Designing a minibinder against RNA 2',3'-cyclic phosphodiesterase

The target is RNA 2',3'-cyclic phosphodiesterase from Alphaproteobacteria.

Target sequence: MCRTFIAIQFPDHVAEQLCSLPQDLLMAKWVPQDNLHLTLEFLGDLNSREIDDLMLALGRLLHEPITMRFSGLGVFGDDRPRTLYANPVDALPLIALQTRVQAAVKRAGLQCKRRKYKPHTTLAKIGRTPGYMTGEYLEREGAFRTDPFEIHEFSLLESQLGNMVPVYSPIAIFPMLRKAA

Starting binder sequence: DLAKIFREFFRELFKNKHDPKKQLKDAAKFMKKVEEIKKKGEEKEDAEYYLENIIYSAERVLAKLS

This is the structural model for those sequences.
Amino acid sequence: MCRTFIAIQFPDHVAEQLCSLPQDLLMAKWVPQDNLHLTLEFLGDLNSREIDDLMLALGRLLHEPITMRFSGLGVFGDDRPRTLYANPVDALPLIALQTRVQAAVKRAGLQCKRRKYKPHTTLAKIGRTPGYMTGEYLEREGAFRTDPFEIHEFSLLESQLGNMVPVYSPIAIFPMLRKAA
Amino acid sequence: DLAKIFREFFRELFKNKHDPKKQLKDAAKFMKKVEEIKKKGEEKEDAEYYLENIIYSAERVLAKLS
């Protein structure tokens, strides 16, 4: 069994922009460029039969490429900030894609989480970072933004424990193709 | 069995990430396997999607060579 999730990844120039944000928060664990992603659905441990059924359901999903951009930074954590993230905007097509992905997961006979979907791209884990430093970072870097960019595929990924960071290995890539007129 | 063929295609594709000639040869090989299943008339729409996906994946490999 492997820990699996469905995500989009970014064009190289966007990933480079995300990594150009200063990585100067004390005790923060920054996400490496190759690990930057936006999760569409988390699936947990799946066996080979479940993965095969899911791949068939995802392969039947019809969705055109989407356009999105990043604008702003945010933090998750109620009493103590734990996660620094980049905020996707103009996200209605992304939410529509997530809804269709969730439907495909259900058609494959798998369970979905029942919480509200809030799209984001994790930049760093900051649970050990002093809170005032995070506040100053958001004031300094919070105007971060990208130009719009297109997403032409989503991936089924597995997460394996790495020594210091997780290793994300692709299981399959699913292009989002334009329909013929 | 299309699901097994499709899973094996990706396994070989990612295993050979440093050998684009091998990746392209595998794409041609796996396309032939999917075509054989399509000729039997079973799962025609899924077979067409798998062919499109293998082509897309081969194009990604070619783009890295340029």

Every structure and outcome here is computed from a predicted complex and its interface, and none is measured.

Step 1. The replacement is Y50->V in helix 3 of the binder, where the tyrosine rests against target L56. The predicted interface becomes much stronger, and this variant is now the incumbent, the design that further changes build on. Valine only grazes L56, but helix 1 gains contacts: binder L2, F6 and R7 meet target L56, F174 and M55, respectively. Removing the bulky ring probably lets that helix settle closer.

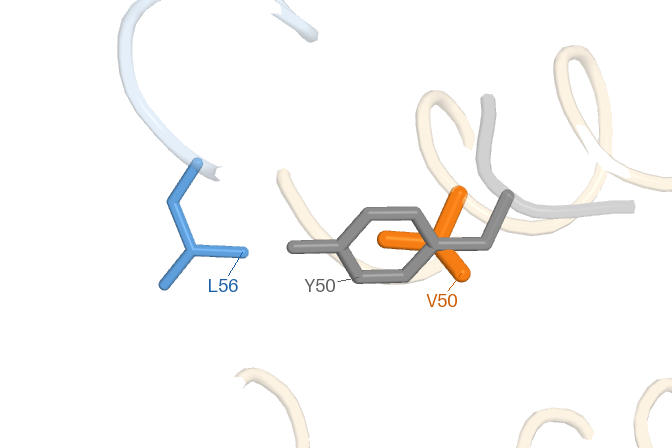
Y50->V beside target L56, with the old side chain in gray, the new one in orange and the target residue in blue. Here and below, any dashes link polar atoms that lie close in one sampled model; the text goes by what most predictions agree on, which may be fewer bonds.

Step 2. A58->G changes a helix 3 alanine that has no consistent contact with the target. The change sharply decreases predicted affinity, so the incumbent stays. The variant cannot be placed reliably on the target. Alanine favors helices while glycine loosens them, so the cost may lie in the binder's own fold.

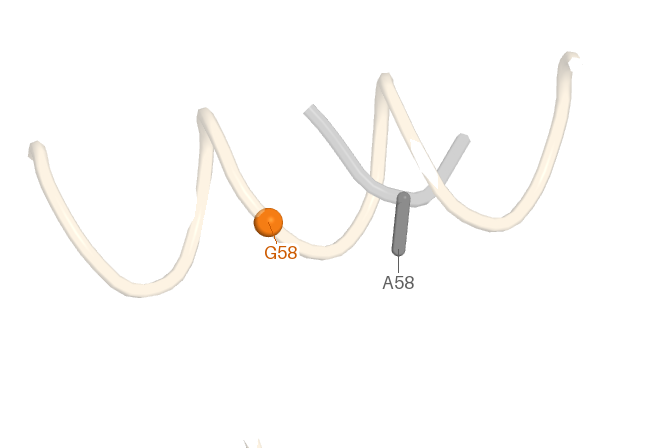
A58->G overlaid on the incumbent's pose, with no target residue near enough to draw.

Step 3. In F10->Q + F14->L + Y49->G, both phenylalanines sit in helix 1 and cover target I171, A172 and I173, with F10 also reaching M55 and F14 reaching P170. Binder Y49, in helix 3, lies over target G59 and R60. Modelled binding is about the same, and the incumbent is kept. Q10 retains target M55 and A172 and hydrogen-bonds to the I173 backbone, L14 loses A172, and G49 hardly reaches the target. Binder Y56 and R60 lose their polar links to target E153, while contacts appear with target I51, H152 and L177. Gains and losses may cancel.

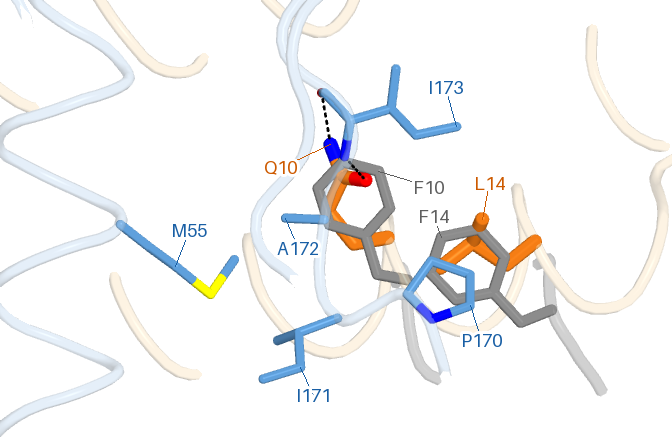
F10->Q + F14->L with target M55 and P170 to I173.

Step 4. F14->L + S57->H + V61->A alters the ring covering target P170 to I173, along with two helix 3 residues that lack steady target partners. Predicted recognition of the target is essentially intact, and the incumbent is unchanged. L14 touches only target P170, but H57 leans on target I173 and hydrogen-bonds to its backbone. A61 stays out of contact. Histidine reaches farther than serine, which may make up for the smaller side chain at position 14.

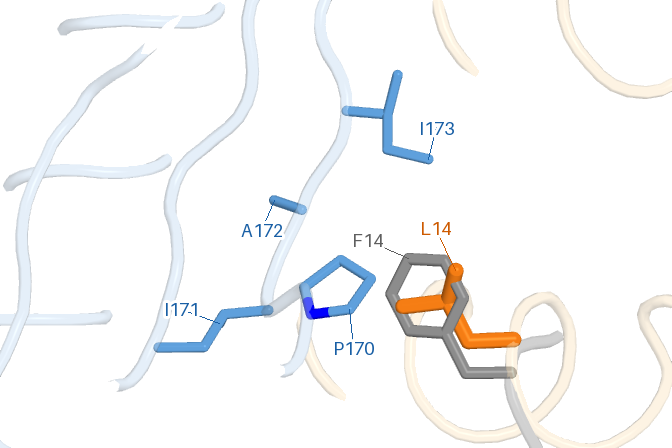
F14->L from this combination, with target P170 to I173.

Step 5. F14->L now comes alone, replacing the same ring over target P170 to I173. Modelled in complex, the variant is seemingly a weaker binder and is set aside. Leucine again reaches only P170, and probably offers this nonpolar stretch less surface than a flat ring does. This suggests that the accompanying replacements in steps 3 and 4 compensate for it.

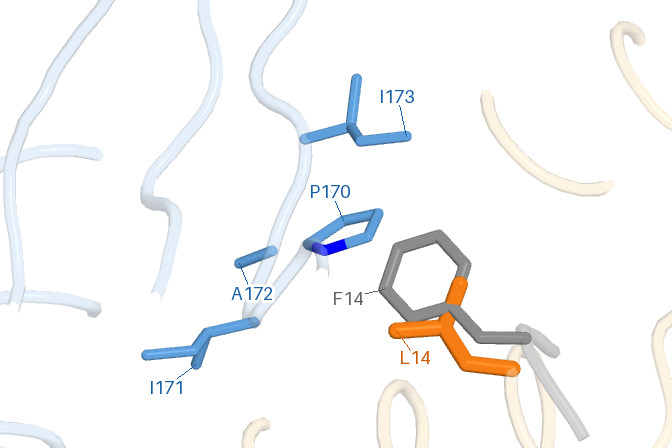
F14->L alone, with target P170 to I173.

Step 6. F10->Q + F14->L + S57->H replaces both rings over target I171 to I173, plus the serine that makes no stable contact. The computed interface is neither clearly stronger nor weaker, so the incumbent holds. Q10 and H57 both hydrogen-bond to the backbone of target I173, and L14 touches P170, I171 and I173. Binder R7 adds hydrogen bonds to target S48 and contact with I51. The new polar links plausibly offset the leucine.

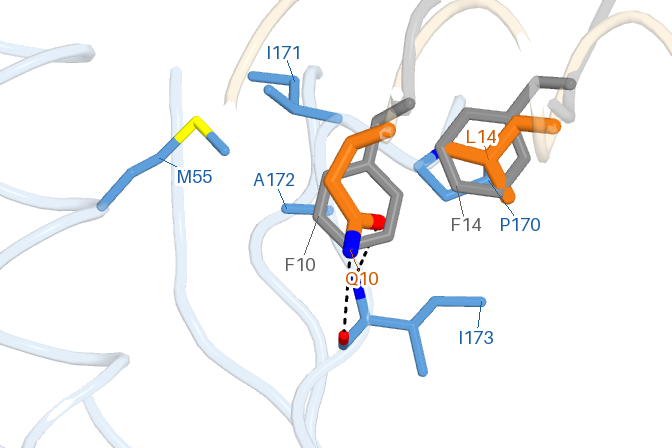
F10->Q + F14->L from this combination, with target M55 and P170 to I173.

Step 7. The replacements are R7->K + E52->Q + Y56->L. In helix 1, binder R7 forms a salt bridge with target D52 and touches M55. In helix 3, binder E52 has no regular partner, while Y56 hydrogen-bonds to target E153 and lies against it and P175. Together the changes greatly decrease expected affinity and are dropped. K7 keeps the salt bridge and the M55 contact and bonds to target S48, Q52 skims target L62 and L177, and L56 touches P175 and L177 but loses E153. Losing the ring at position 56 may matter, though the contacts do not clearly explain so large a fall.

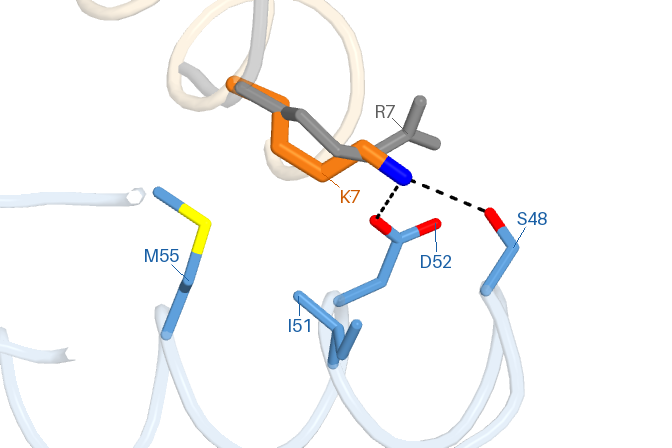
R7->K with target S48, I51, D52 and M55.

Step 8. R7->K + Y56->V + R60->Q changes the binder arginine paired with target D52 and both helix 3 residues that hold target E153. The prediction is severely impaired binding, and the incumbent remains. No dependable bound arrangement emerges, so there are no new contacts to read. Valine is small and a poor helix former, and glutamine lacks the charge for a salt bridge. Either could hurt, as could the lysine shared with step 7.

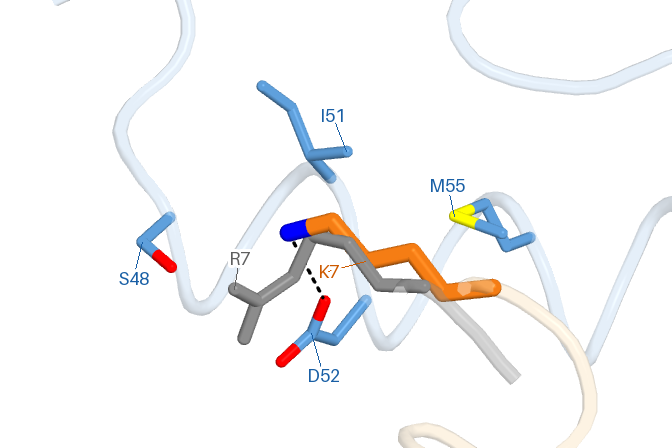
R7->K from this combination, near target S48, I51, D52 and M55.

Step 9. D46->Q + N53->F + R60->A runs along helix 3. Binder D46 pairs with target R60, binder N53 hydrogen-bonds to the target I173 backbone, and the binder's own R60 pairs with target E153. Predicted recognition is far poorer, and the variant is discarded. Its position on the target is uncertain. Removing these charges and putting a bulky ring in place of a hydrogen-bonding amide probably unmoors the helix, but the individual effects cannot be separated.

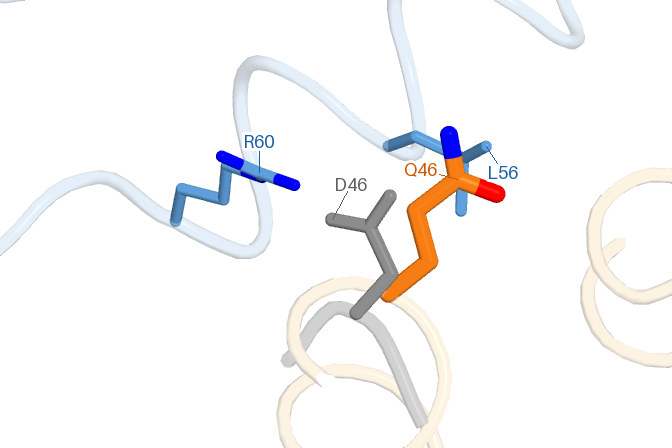
D46->Q overlaid on the incumbent's pose, with target L56 and R60.

Step 10. In A3->R + F6->L + D46->E, the helix 1 alanine sits against target D52 and L56, the phenylalanine against target M55 and F174, and the aspartate pairs with target R60. The modelled variant appears to be a much weaker binder and is not kept. It finds no convincing placement. Arginine may crowd a spot suited to alanine, leucine may underfill the ring's space, or the longer glutamate may shift the salt bridge.

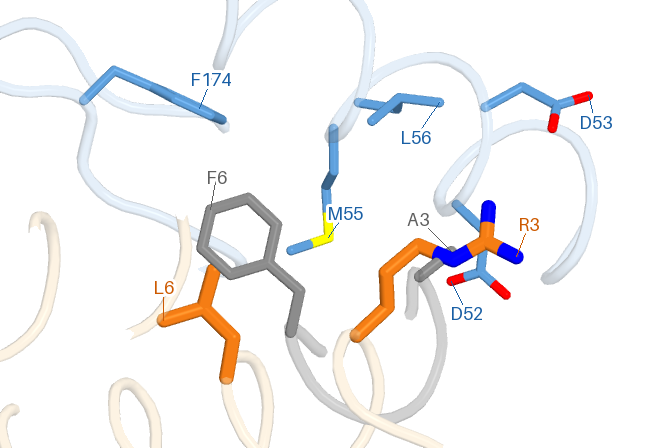
A3->R + F6->L with target D52, D53, M55, L56 and F174.

Step 11. F10->Q + S57->H + R60->K replaces the ring over target M55 and I171 to I173, the unengaged serine, and the arginine paired with target E153. The predicted interface becomes stronger, making this the new incumbent. Q10 and H57 hydrogen-bond to the target I173 backbone and touch A172 and I173, respectively, while K60 preserves the salt bridge. Exposed backbone on a strand likely suits these polar side chains. Unlike step 6, this variant keeps F14, which may help, although the lysine could also contribute.

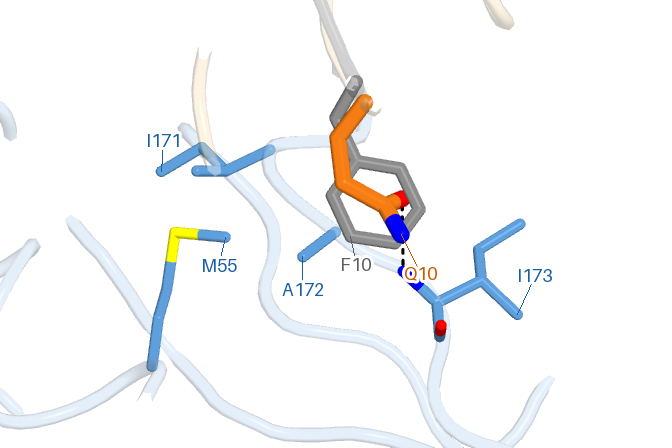
F10->Q with target M55, I171, A172 and I173.

Step 12. E45->H changes a helix 3 glutamate that, in the incumbent, lies against target R60 and forms a salt bridge with it. The change hardly alters predicted affinity, and E45 stays. Histidine makes no lasting target contact, but binder D46 now presses against that arginine. The neighboring acid may be enough to hold it.

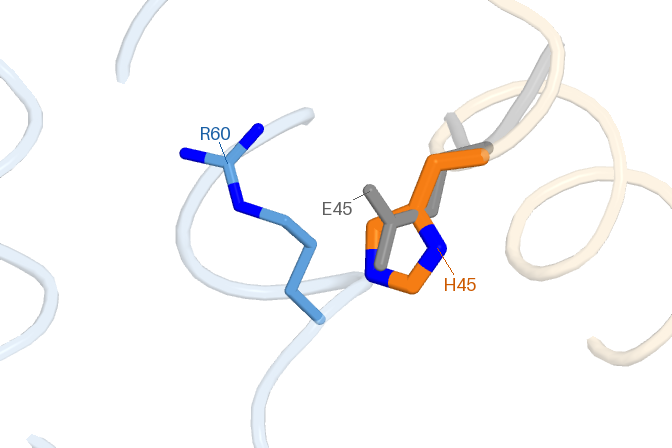
E45->H with target R60.

Step 13. F14->W enlarges the helix 1 ring that spans target P170 to I173. Computed binding is roughly unaltered, so the incumbent keeps F14. Tryptophan contacts only P170, and binder Y56 gains packing against target E153. Leucine has the same narrow footprint in step 5 yet fares worse, so those lost contacts cannot be the whole explanation. Aromatic bulk may help, or Q10 and H57 may make this position more forgiving.

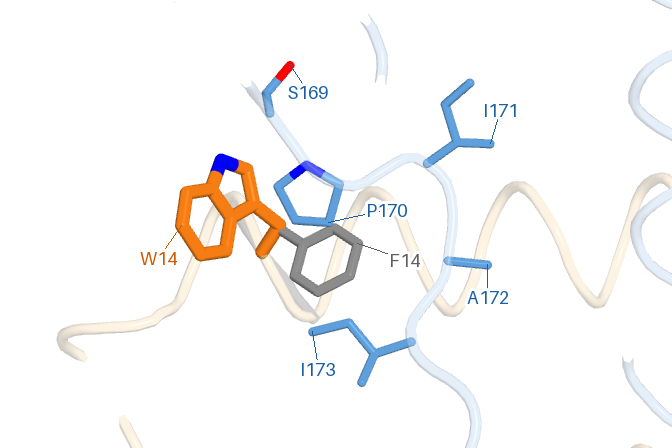
F14->W with target S169 to I173.

Step 14. Y56->F removes the hydroxyl from the helix 3 tyrosine that hydrogen-bonds to target E153 and rests on P175. Predicted recognition is about as good as before, and the incumbent stands. Phenylalanine loses the bond but stays on the proline, suggesting that the ring matters more than the hydroxyl.

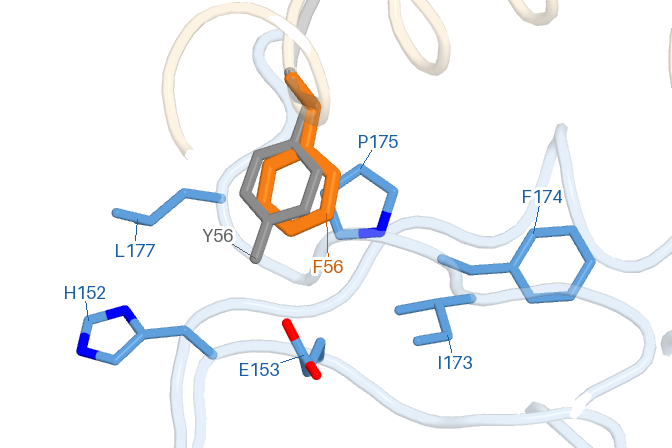
Y56->F with target H152, E153, I173, F174, P175 and L177.

Step 15. F14->L + Y49->G + H57->S replaces the ring over target P170 to I173, the tyrosine over target G59 and R60, and the histidine bonded to target I173. In the modelled complex this looks like a far weaker binder, and it is not carried forward. L14 touches only P170, G49 just brushes G59, and S57 has no steady partner. Several supports vanish together, which probably explains the drop. Step 3 tolerates the same residues at these positions, but it has binder R60 and is compared with an earlier incumbent.

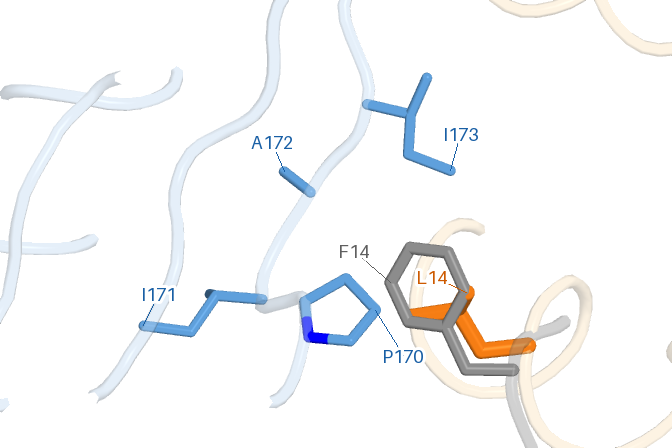
F14->L from this combination, beside target P170 to I173.

The best design overall comes from step 11. It carries F10->Q + Y50->V + S57->H + R60->K, has a confidently modelled interface, and is predicted to bind far better than the start.

Final binder sequence: DLAKIFREFQRELFKNKHDPKKQLKDAAKFMKKVEEIKKKGEEKEDAEYVLENIIYHAEKVLAKLS

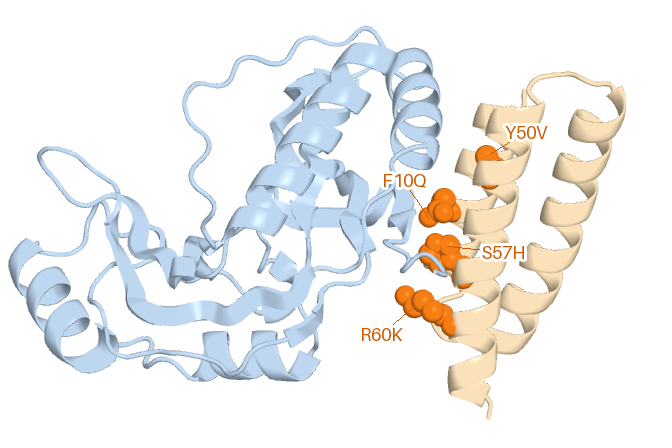
The whole final complex, with the target in pale blue, the binder in pale orange and side chains that differ from the start as orange spheres.

For this target, the predictions favor a binder that offers both hydrogen bonds and nonpolar cover to the strand around I173. Polar binder residues Q10, N53 and H57 meet its backbone, flanked by aromatic rings at positions 14 and 56 on target P170 and P175. Tryptophan at 14 and phenylalanine at 56 are each tolerated. Near the target helix bearing M55 and L56, the favored design has binder L2, a small A3, aromatic F6 and Y49, and a compact valine at 50, the clearest single gain. Complementary charges complete the site: binder R7 with target D52, binder K60 with target E153, and binder D46 and the more dispensable E45 with target R60.

The predictions disfavor tyrosine at binder position 50, glycine at 58 and uncompensated leucine at 14. They also disfavor the combinations that strip polar anchors from helix 3, join K7 with an aliphatic residue at 56, or enlarge A3 while changing F6 and D46, although no single replacement in those sets can take the blame.